Interviewer: The target is the DUF3791 domain-containing protein from Clostridia, with this sequence: MTANPVLLQKKYARIVERFSERQKLSLNDALDCFYHSVTYRLISERVSNLHCMSDEYLMEELISEYDGKI

The starting minibinder is: SKKEMEEYFLTNVKLLKQFPQLLPSLRKSAKNMSPPYRKVAQKMLEKIAAAAEEMEAEEFEEEPSETTLKTLLLMMMRNLERLAIAAVAANN

Co-folded model of the target and the binder:
């Protein structure tokens, strides 16, 4: 029904952790990138039920967005 | 918005209930927050901690890794900062 906020926060933490490892960023820098991303904004605003997507899907979206900025 | 701030508050309450070991680190981080927000953040954190104590445990899950706990701590601090900024802005 409604997304459990604890489970959602744990999901975000897993995404940020994997992103940090993949992009060789500090956790703080990776979190900063995540919170400023379109990916996070869409999930938080519940535009497309993106919170239901797999961790891998969302991490790849975040990586794609990050690489596009570079 | 007011709804977003209530969500940040409740999220931190639920996270702190599930991970009470994070409270000492949260208190340290709140104490080090920028002067305009520090006192409000500390007060807000104690409200969050009190609410977590009153909350019934919702779910028990396997303990996350140390790295995941560190990431959750950072996320909770960002939520606390947002709450403090909004509270200061509302008083002006």
């Amino acid at each position: 029904m409604t997304a459990n906020p604890v489970l959602l926060q744990k999901k975000y933490a897993r995404i940020v952790e994997r992103f940090s490892e993949r992009q060789k960023l500090s956790l703080n820098d990776a979190l900063d990138c995540f919170y400023h991303s379109v990916t996070y904004r869409l999930i938080s605003e519940r535009v497309s039920n993106l919170h239901c997507m797999s961790d891998e899907y969302l991490m790849e979206e975040l990586i794609s967005e990050y690489d596009g900025k570079i | 918005s007011k709804k977003e701030m209530e969500e940040y508050f409740l999220t931190n309450v639920k996270l702190l209930k599930q991970f009470p070991q994070l409270l000492p680190s949260l208190r340290k981080s709140a104490k080090n927050m920028s002067p305009p927000y520090r006192k409000v953040a500390q007060k807000m954190l104690e409200k969050i901690a009190a609410a977590a104590e009153e909350m019934e445990a919702e779910e028990f899950e396997e303990e996350p890794s140390e790295t995941t706990l560190k990431t959750l701590l950072l996320m909770m601090m960002r939520n606390l900062e947002r709450l403090a900024i909004a509270a200061v802005a509302a008083n002006n």

Designer: All structures and effects on binding here are computed, not measured, and may be mistaken.

Interviewer: What does valine in place of the binder's Leu74 do?

Designer: Predicted affinity falls. Leu74, on helix 4, rests against the target's Leu27. With the shorter, branched valine, the binder cannot be placed reliably, so the contacts offer no explanation. Leucine stays.

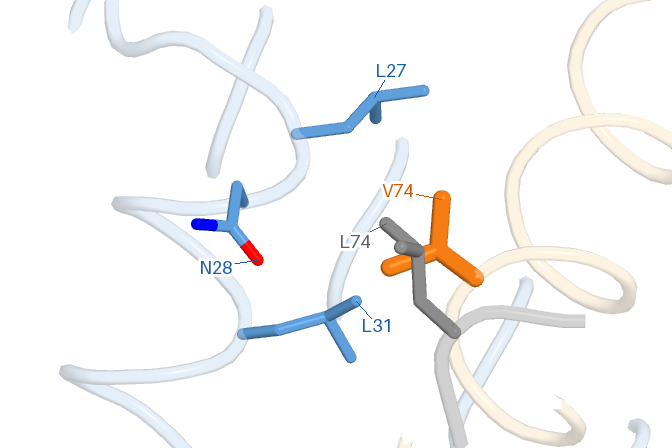
Valine in place of Leu74 near target Leu27, Asn28 and Leu31, with the old side chain gray, the new one orange and target residues blue. In every panel, a dashed line is a polar contact in that particular model; some don't hold up in repeat predictions, and the text doesn't count them.

Interviewer: What about tyrosine in place of Lys14, alanine in place of Leu15 and aspartate in place of Glu58?

Designer: Together they are predicted to weaken binding. On helix 1, Lys14 meets target Pro5 and Leu15 meets target Val6 and Gln9, while Glu58, in a loop, only grazes target Asn4. The candidate's position is uncertain, and no single replacement can be blamed.

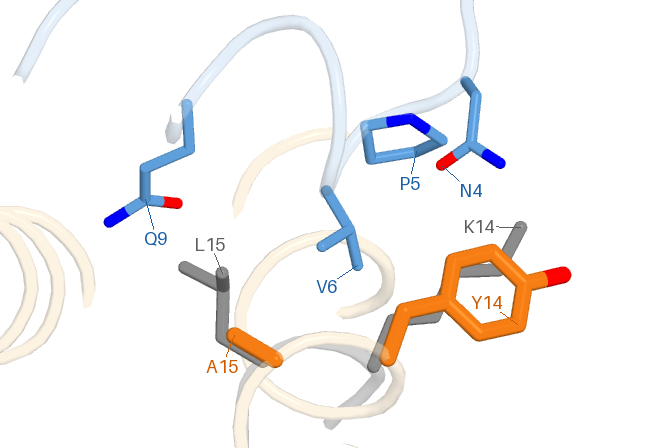
Tyrosine in place of Lys14 and alanine in place of Leu15, with target Asn4, Pro5, Val6 and Gln9.

Interviewer: And histidine in place of Phe19?

Designer: Predicted binding is stronger. In a binder loop, phenylalanine simply leans on target Lys10. Histidine keeps that contact and adds a hydrogen bond, which a ring nitrogen can accept. The binder's Gln18 now bonds to Lys10 too, and its Glu7 reaches target Pro5. Lysine's charged tip probably favors these polar partners. This candidate becomes the baseline.

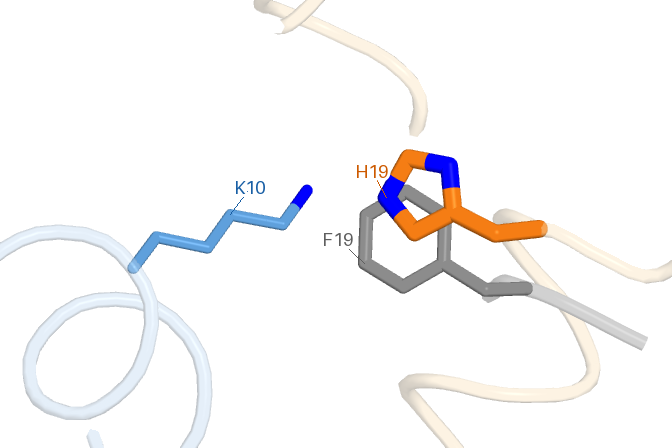
Histidine in place of Phe19, beside target Lys10.

Interviewer: How does glutamine in place of Asn79 fare?

Designer: It is predicted to be tolerated, with little change. Asn79, on helix 4, hardly reaches target Gln9, whereas the longer glutamine hydrogen-bonds to it. That bond may merely replace one with water. The baseline keeps asparagine.

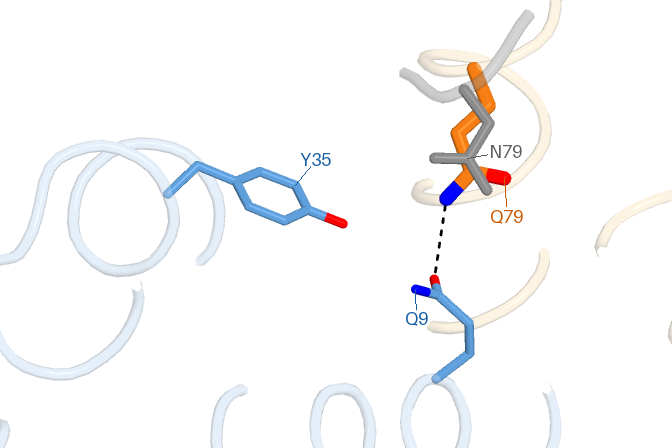
Glutamine in place of Asn79, with target Gln9 and Tyr35.

Interviewer: Suppose helix 4 has tyrosine in place of Arg78.

Designer: That is predicted to be damaging. Arginine forms a salt bridge with target Asp32, hydrogen-bonds to Asn28 and lies against Leu31 and Tyr35. Tyrosine retains only the Tyr35 contact. Losing the charge and polar bonds is the likely cost, and arginine stays.

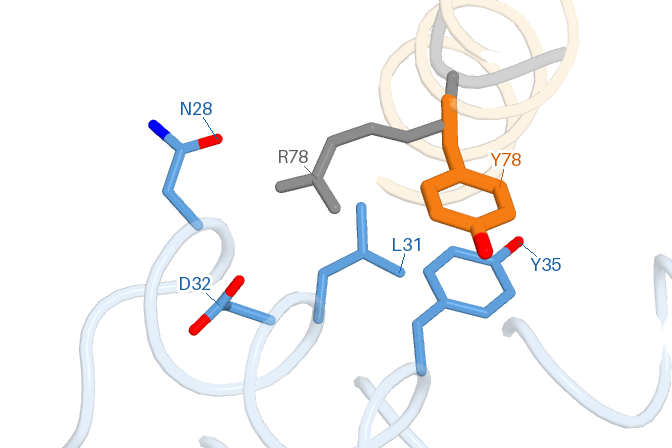
Tyrosine in place of Arg78, with target Asn28, Leu31, Asp32 and Tyr35.

Interviewer: What happens with phenylalanine in place of both Gln18 and Leu74, plus glutamate in place of Arg82?

Designer: Predicted affinity falls sharply. In the baseline, Gln18 bonds to target Lys10, Leu74 touches target Leu27 and Asn28, and Arg82 brushes target Tyr35 and Tyr40. Phenylalanine cannot make that hydrogen bond, but with no dependable model of the complex, the cause stays open.

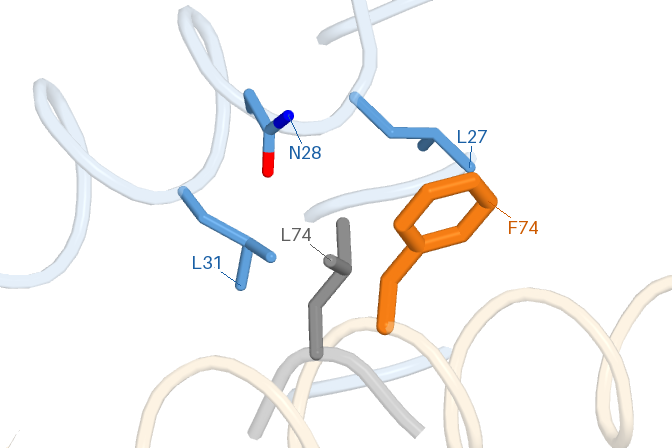
Phenylalanine in place of Leu74, with target Leu27, Asn28 and Leu31.

Interviewer: And aspartate in place of Gln18, alone?

Designer: Predicted binding is weaker, although a negative charge might seem suited to target Lys10. Aspartate may be too short to reproduce glutamine's hydrogen bond from helix 1. That is a guess, since the binder finds no clear placement.

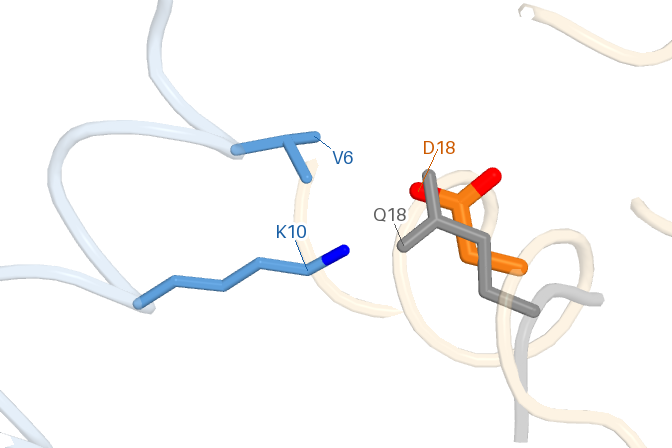
Aspartate in place of Gln18, with target Val6 and Lys10.

Interviewer: What does tyrosine in place of Thr67 bring?

Designer: A fall in predicted affinity. On helix 4, both side chains touch target Glu17 and Leu27, so the ring finds no new partner. Small shifts elsewhere, including Glu7 leaving target Pro5, do not clearly explain the result. Threonine stays.

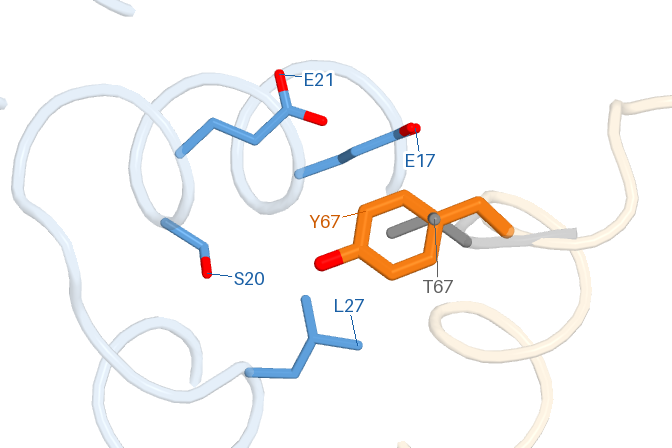
Tyrosine in place of Thr67, with target Glu17, Ser20, Glu21 and Leu27.

Interviewer: How about arginine in place of Glu7?

Designer: This is predicted to weaken binding. Glutamate on helix 1 sits against target Pro5, while arginine makes no lasting contact with the target. The lost packing may matter, as may the reversed charge. Glutamate is kept.

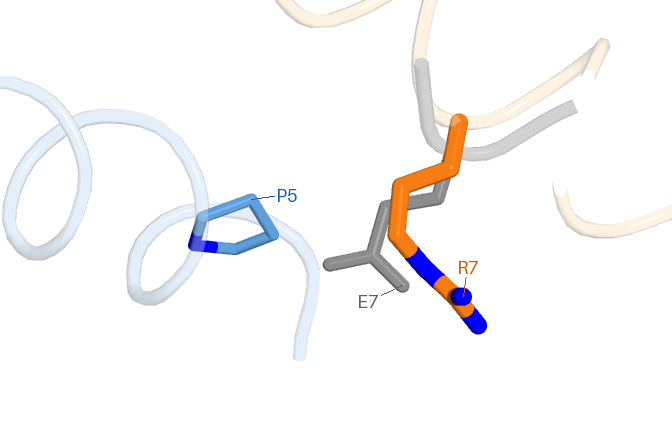
Arginine in place of Glu7, near target Pro5.

Interviewer: And lysine in place of Gln18?

Designer: Predicted binding is much weaker. Glutamine accepts a hydrogen bond from target Lys10, whereas lysine cannot and would bring like charges together. Repulsion is plausible, though the modelled arrangement is too uncertain to show it.

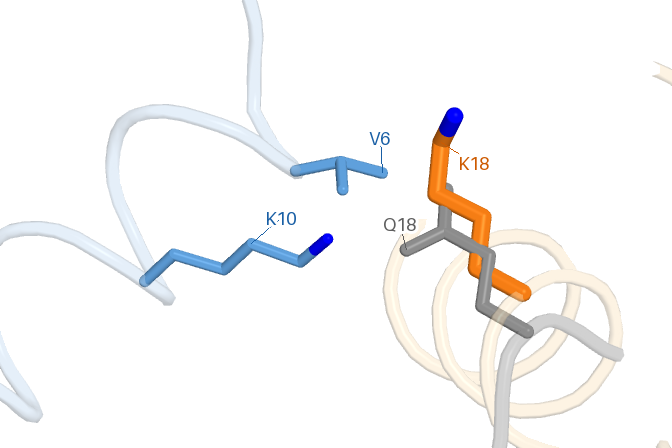
Lysine in place of Gln18, with target Val6 and Lys10.

Interviewer: What about alanine in place of Leu74?

Designer: Predicted affinity rises. Alanine gives up target Asn28 but still touches Leu27. Nearby, the binder's Thr71, Leu72 and Met75 gain contact with target Leu27, Gln9 and Val16, respectively. Helix 4 may settle more closely, and alanine suits helices better than valine does, which could explain their different outcomes. This is the new baseline.

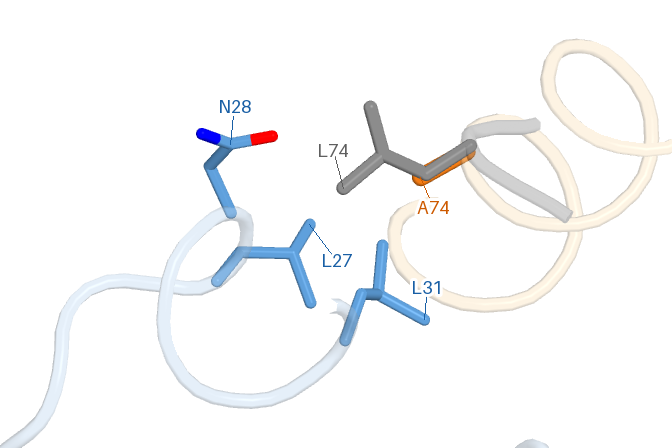
Alanine in place of Leu74, with target Leu27, Asn28 and Leu31.

Interviewer: Take serine in place of Glu7, tryptophan in place of Thr71 and asparagine in place of Arg78.

Designer: The combination is predicted to be damaging. On helix 4, tryptophan spreads beyond threonine's target partners, Ala13, Val16 and Leu27, to Glu17, Ser20, Ala30 and Leu31. But serine scarcely meets target Pro5, and asparagine keeps only target Tyr35, losing the Asp32 salt bridge. Those losses may outweigh the wider coverage, though tryptophan's own effect is unknown.

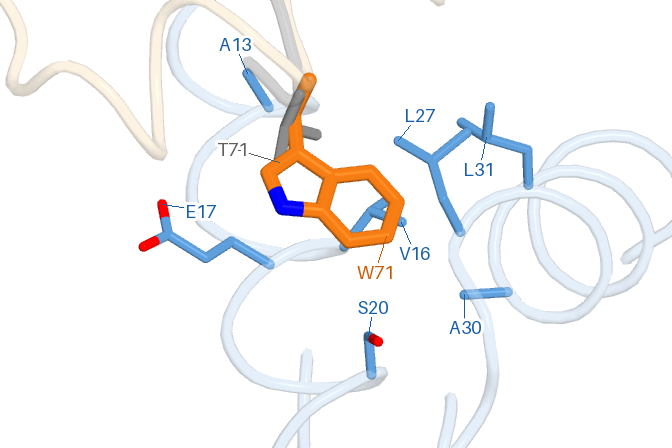
Tryptophan in place of Thr71, with target Ala13, Val16, Glu17, Ser20, Leu27, Ala30 and Leu31.

Interviewer: What does glutamine in place of Thr68 do?

Designer: Predicted affinity falls. Threonine on helix 4 touches target Ala13 and hydrogen-bonds to Glu17. Here glutamine only skims target Arg14 and Glu17, so the missing bond probably hurts. The baseline is unchanged.

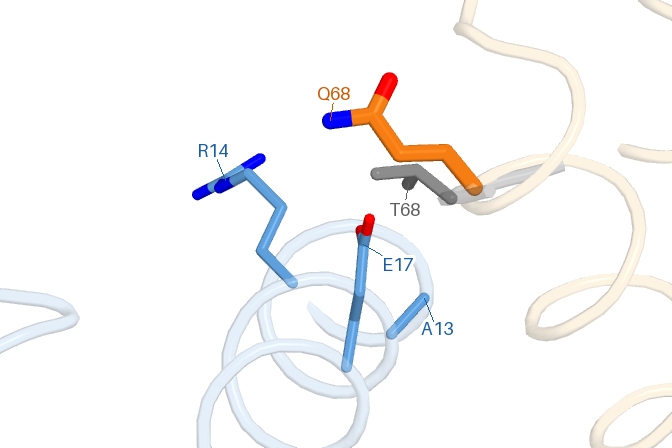
Glutamine in place of Thr68, with target Ala13, Arg14 and Glu17.

Interviewer: And tyrosine in place of Phe60, isoleucine in place of Thr71 and leucine in place of Ala74?

Designer: Together they are predicted to be advantageous. Loop position 60 makes no steady target contact either way, and position 74 still touches target Leu27. Isoleucine keeps threonine's partners and adds target Glu17, while the binder's Ser65 gains a hydrogen bond to Glu17. A greasier side chain plausibly suits target Ala13, Val16 and Leu27, but the credit cannot be divided. All three enter the baseline.

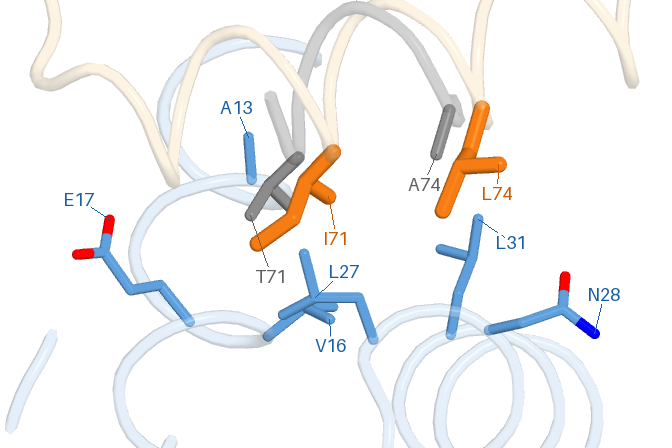
Isoleucine in place of Thr71 and leucine in place of Ala74, with target Ala13, Val16, Glu17, Leu27, Asn28 and Leu31.

Interviewer: On this baseline, how does glutamine in place of Thr68 fare?

Designer: Now it is predicted to strengthen binding. Glutamine preserves threonine's hydrogen bond to target Glu17 and adds packing against that residue and Ala13. The preceding replacements may position helix 4 so that the longer side chain fits. Glutamine is carried forward.

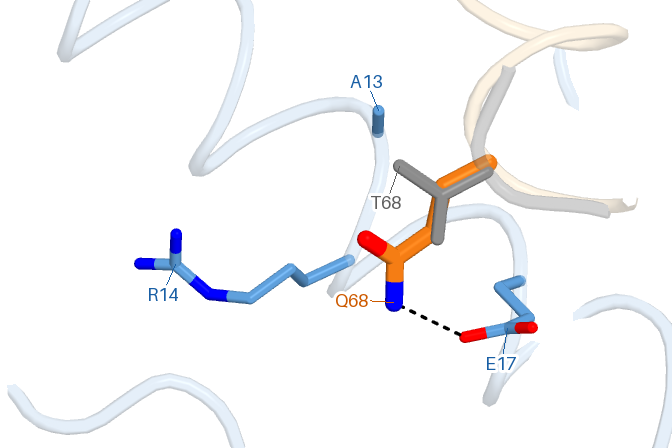
Glutamine in place of Thr68, beside target Ala13, Arg14 and Glu17.

Interviewer: What about arginine in place of Lys70?

Designer: Predicted binding is about the same. Both are long and positively charged, and both lie against target Leu27 from helix 4. Lysine stays.

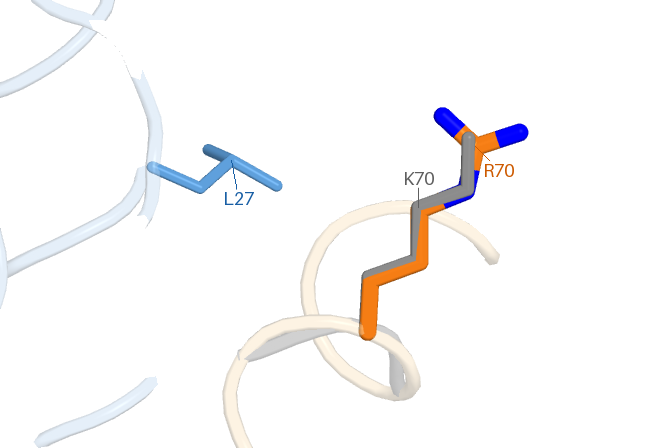
Arginine in place of Lys70, beside target Leu27.

Interviewer: And tyrosine in place of Thr11, tryptophan in place of Leu15 and leucine in place of Gln18?

Designer: Predicted affinity falls steeply. The rings reach further from helix 1, with tyrosine adding target Pro5 to Gln9, and tryptophan adding target Gln9 and Lys10 to Val6. Yet leucine loses steady contact, and the hydrogen bonds from target Lys10 to positions 18 and 19 disappear. That loss may dominate, though no replacement is isolated.

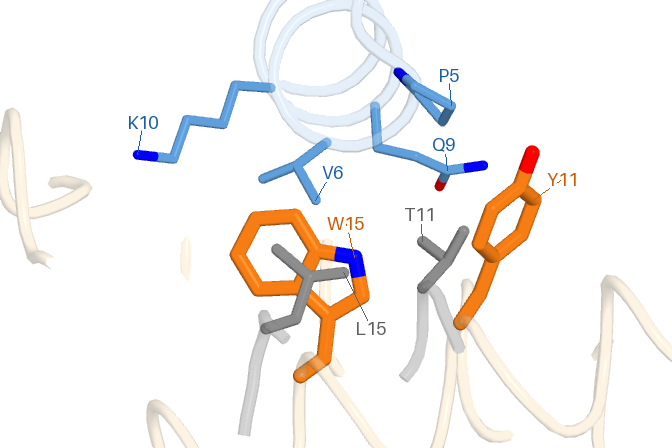
Tryptophan in place of Leu15 and tyrosine in place of Thr11, with target Pro5, Val6, Gln9 and Lys10.

Interviewer: Which design comes out best overall?

Designer: The standing baseline, which differs from the start by His19, Tyr60, Gln68 and Ile71. Its predicted binding is far stronger, and its interface is modelled with confidence. Its sequence is: SKKEMEEYFLTNVKLLKQHPQLLPSLRKSAKNMSPPYRKVAQKMLEKIAAAAEEMEAEEYEEEPSETQLKILLLMMMRNLERLAIAAVAANN

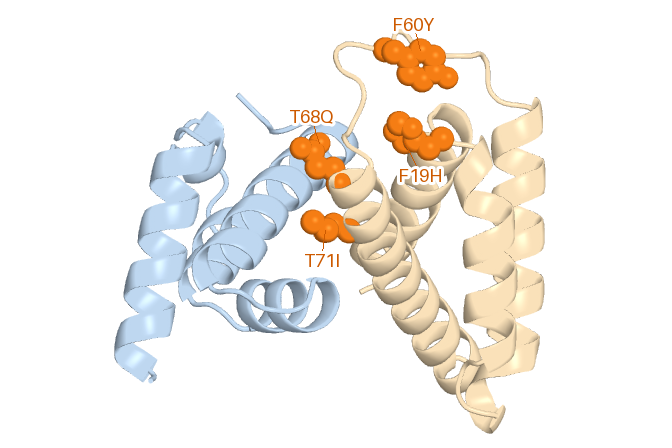
The final complex, with the target pale blue, the binder pale orange and side chains that differ from the start as orange spheres.

Interviewer: So what does this target want from a binder?

Designer: The predictions favor a nonpolar face on helix 4, with binder Ile71, Leu72 and Met75 covering the patch around target Tyr12, Ala13, Val16, Leu27 and Leu31. Binder position 74 accommodates leucine or alanine. On helix 1, Glu7, Thr11, Lys14 and Leu15 cover target Pro5, Val6 and Gln9.

Around that packing, they favor well-placed polar partners: binder Gln18 and His19 for target Lys10, Arg78 for target Asp32 and Asn28, and Ser65 and Gln68 for target Glu17, with the glutamine's benefit depending on its surroundings.

They argue against aspartate or lysine at binder position 18, arginine at 7, valine at 74, tyrosine at 67 or 78, and bulky additions that come with the loss of those polar bonds.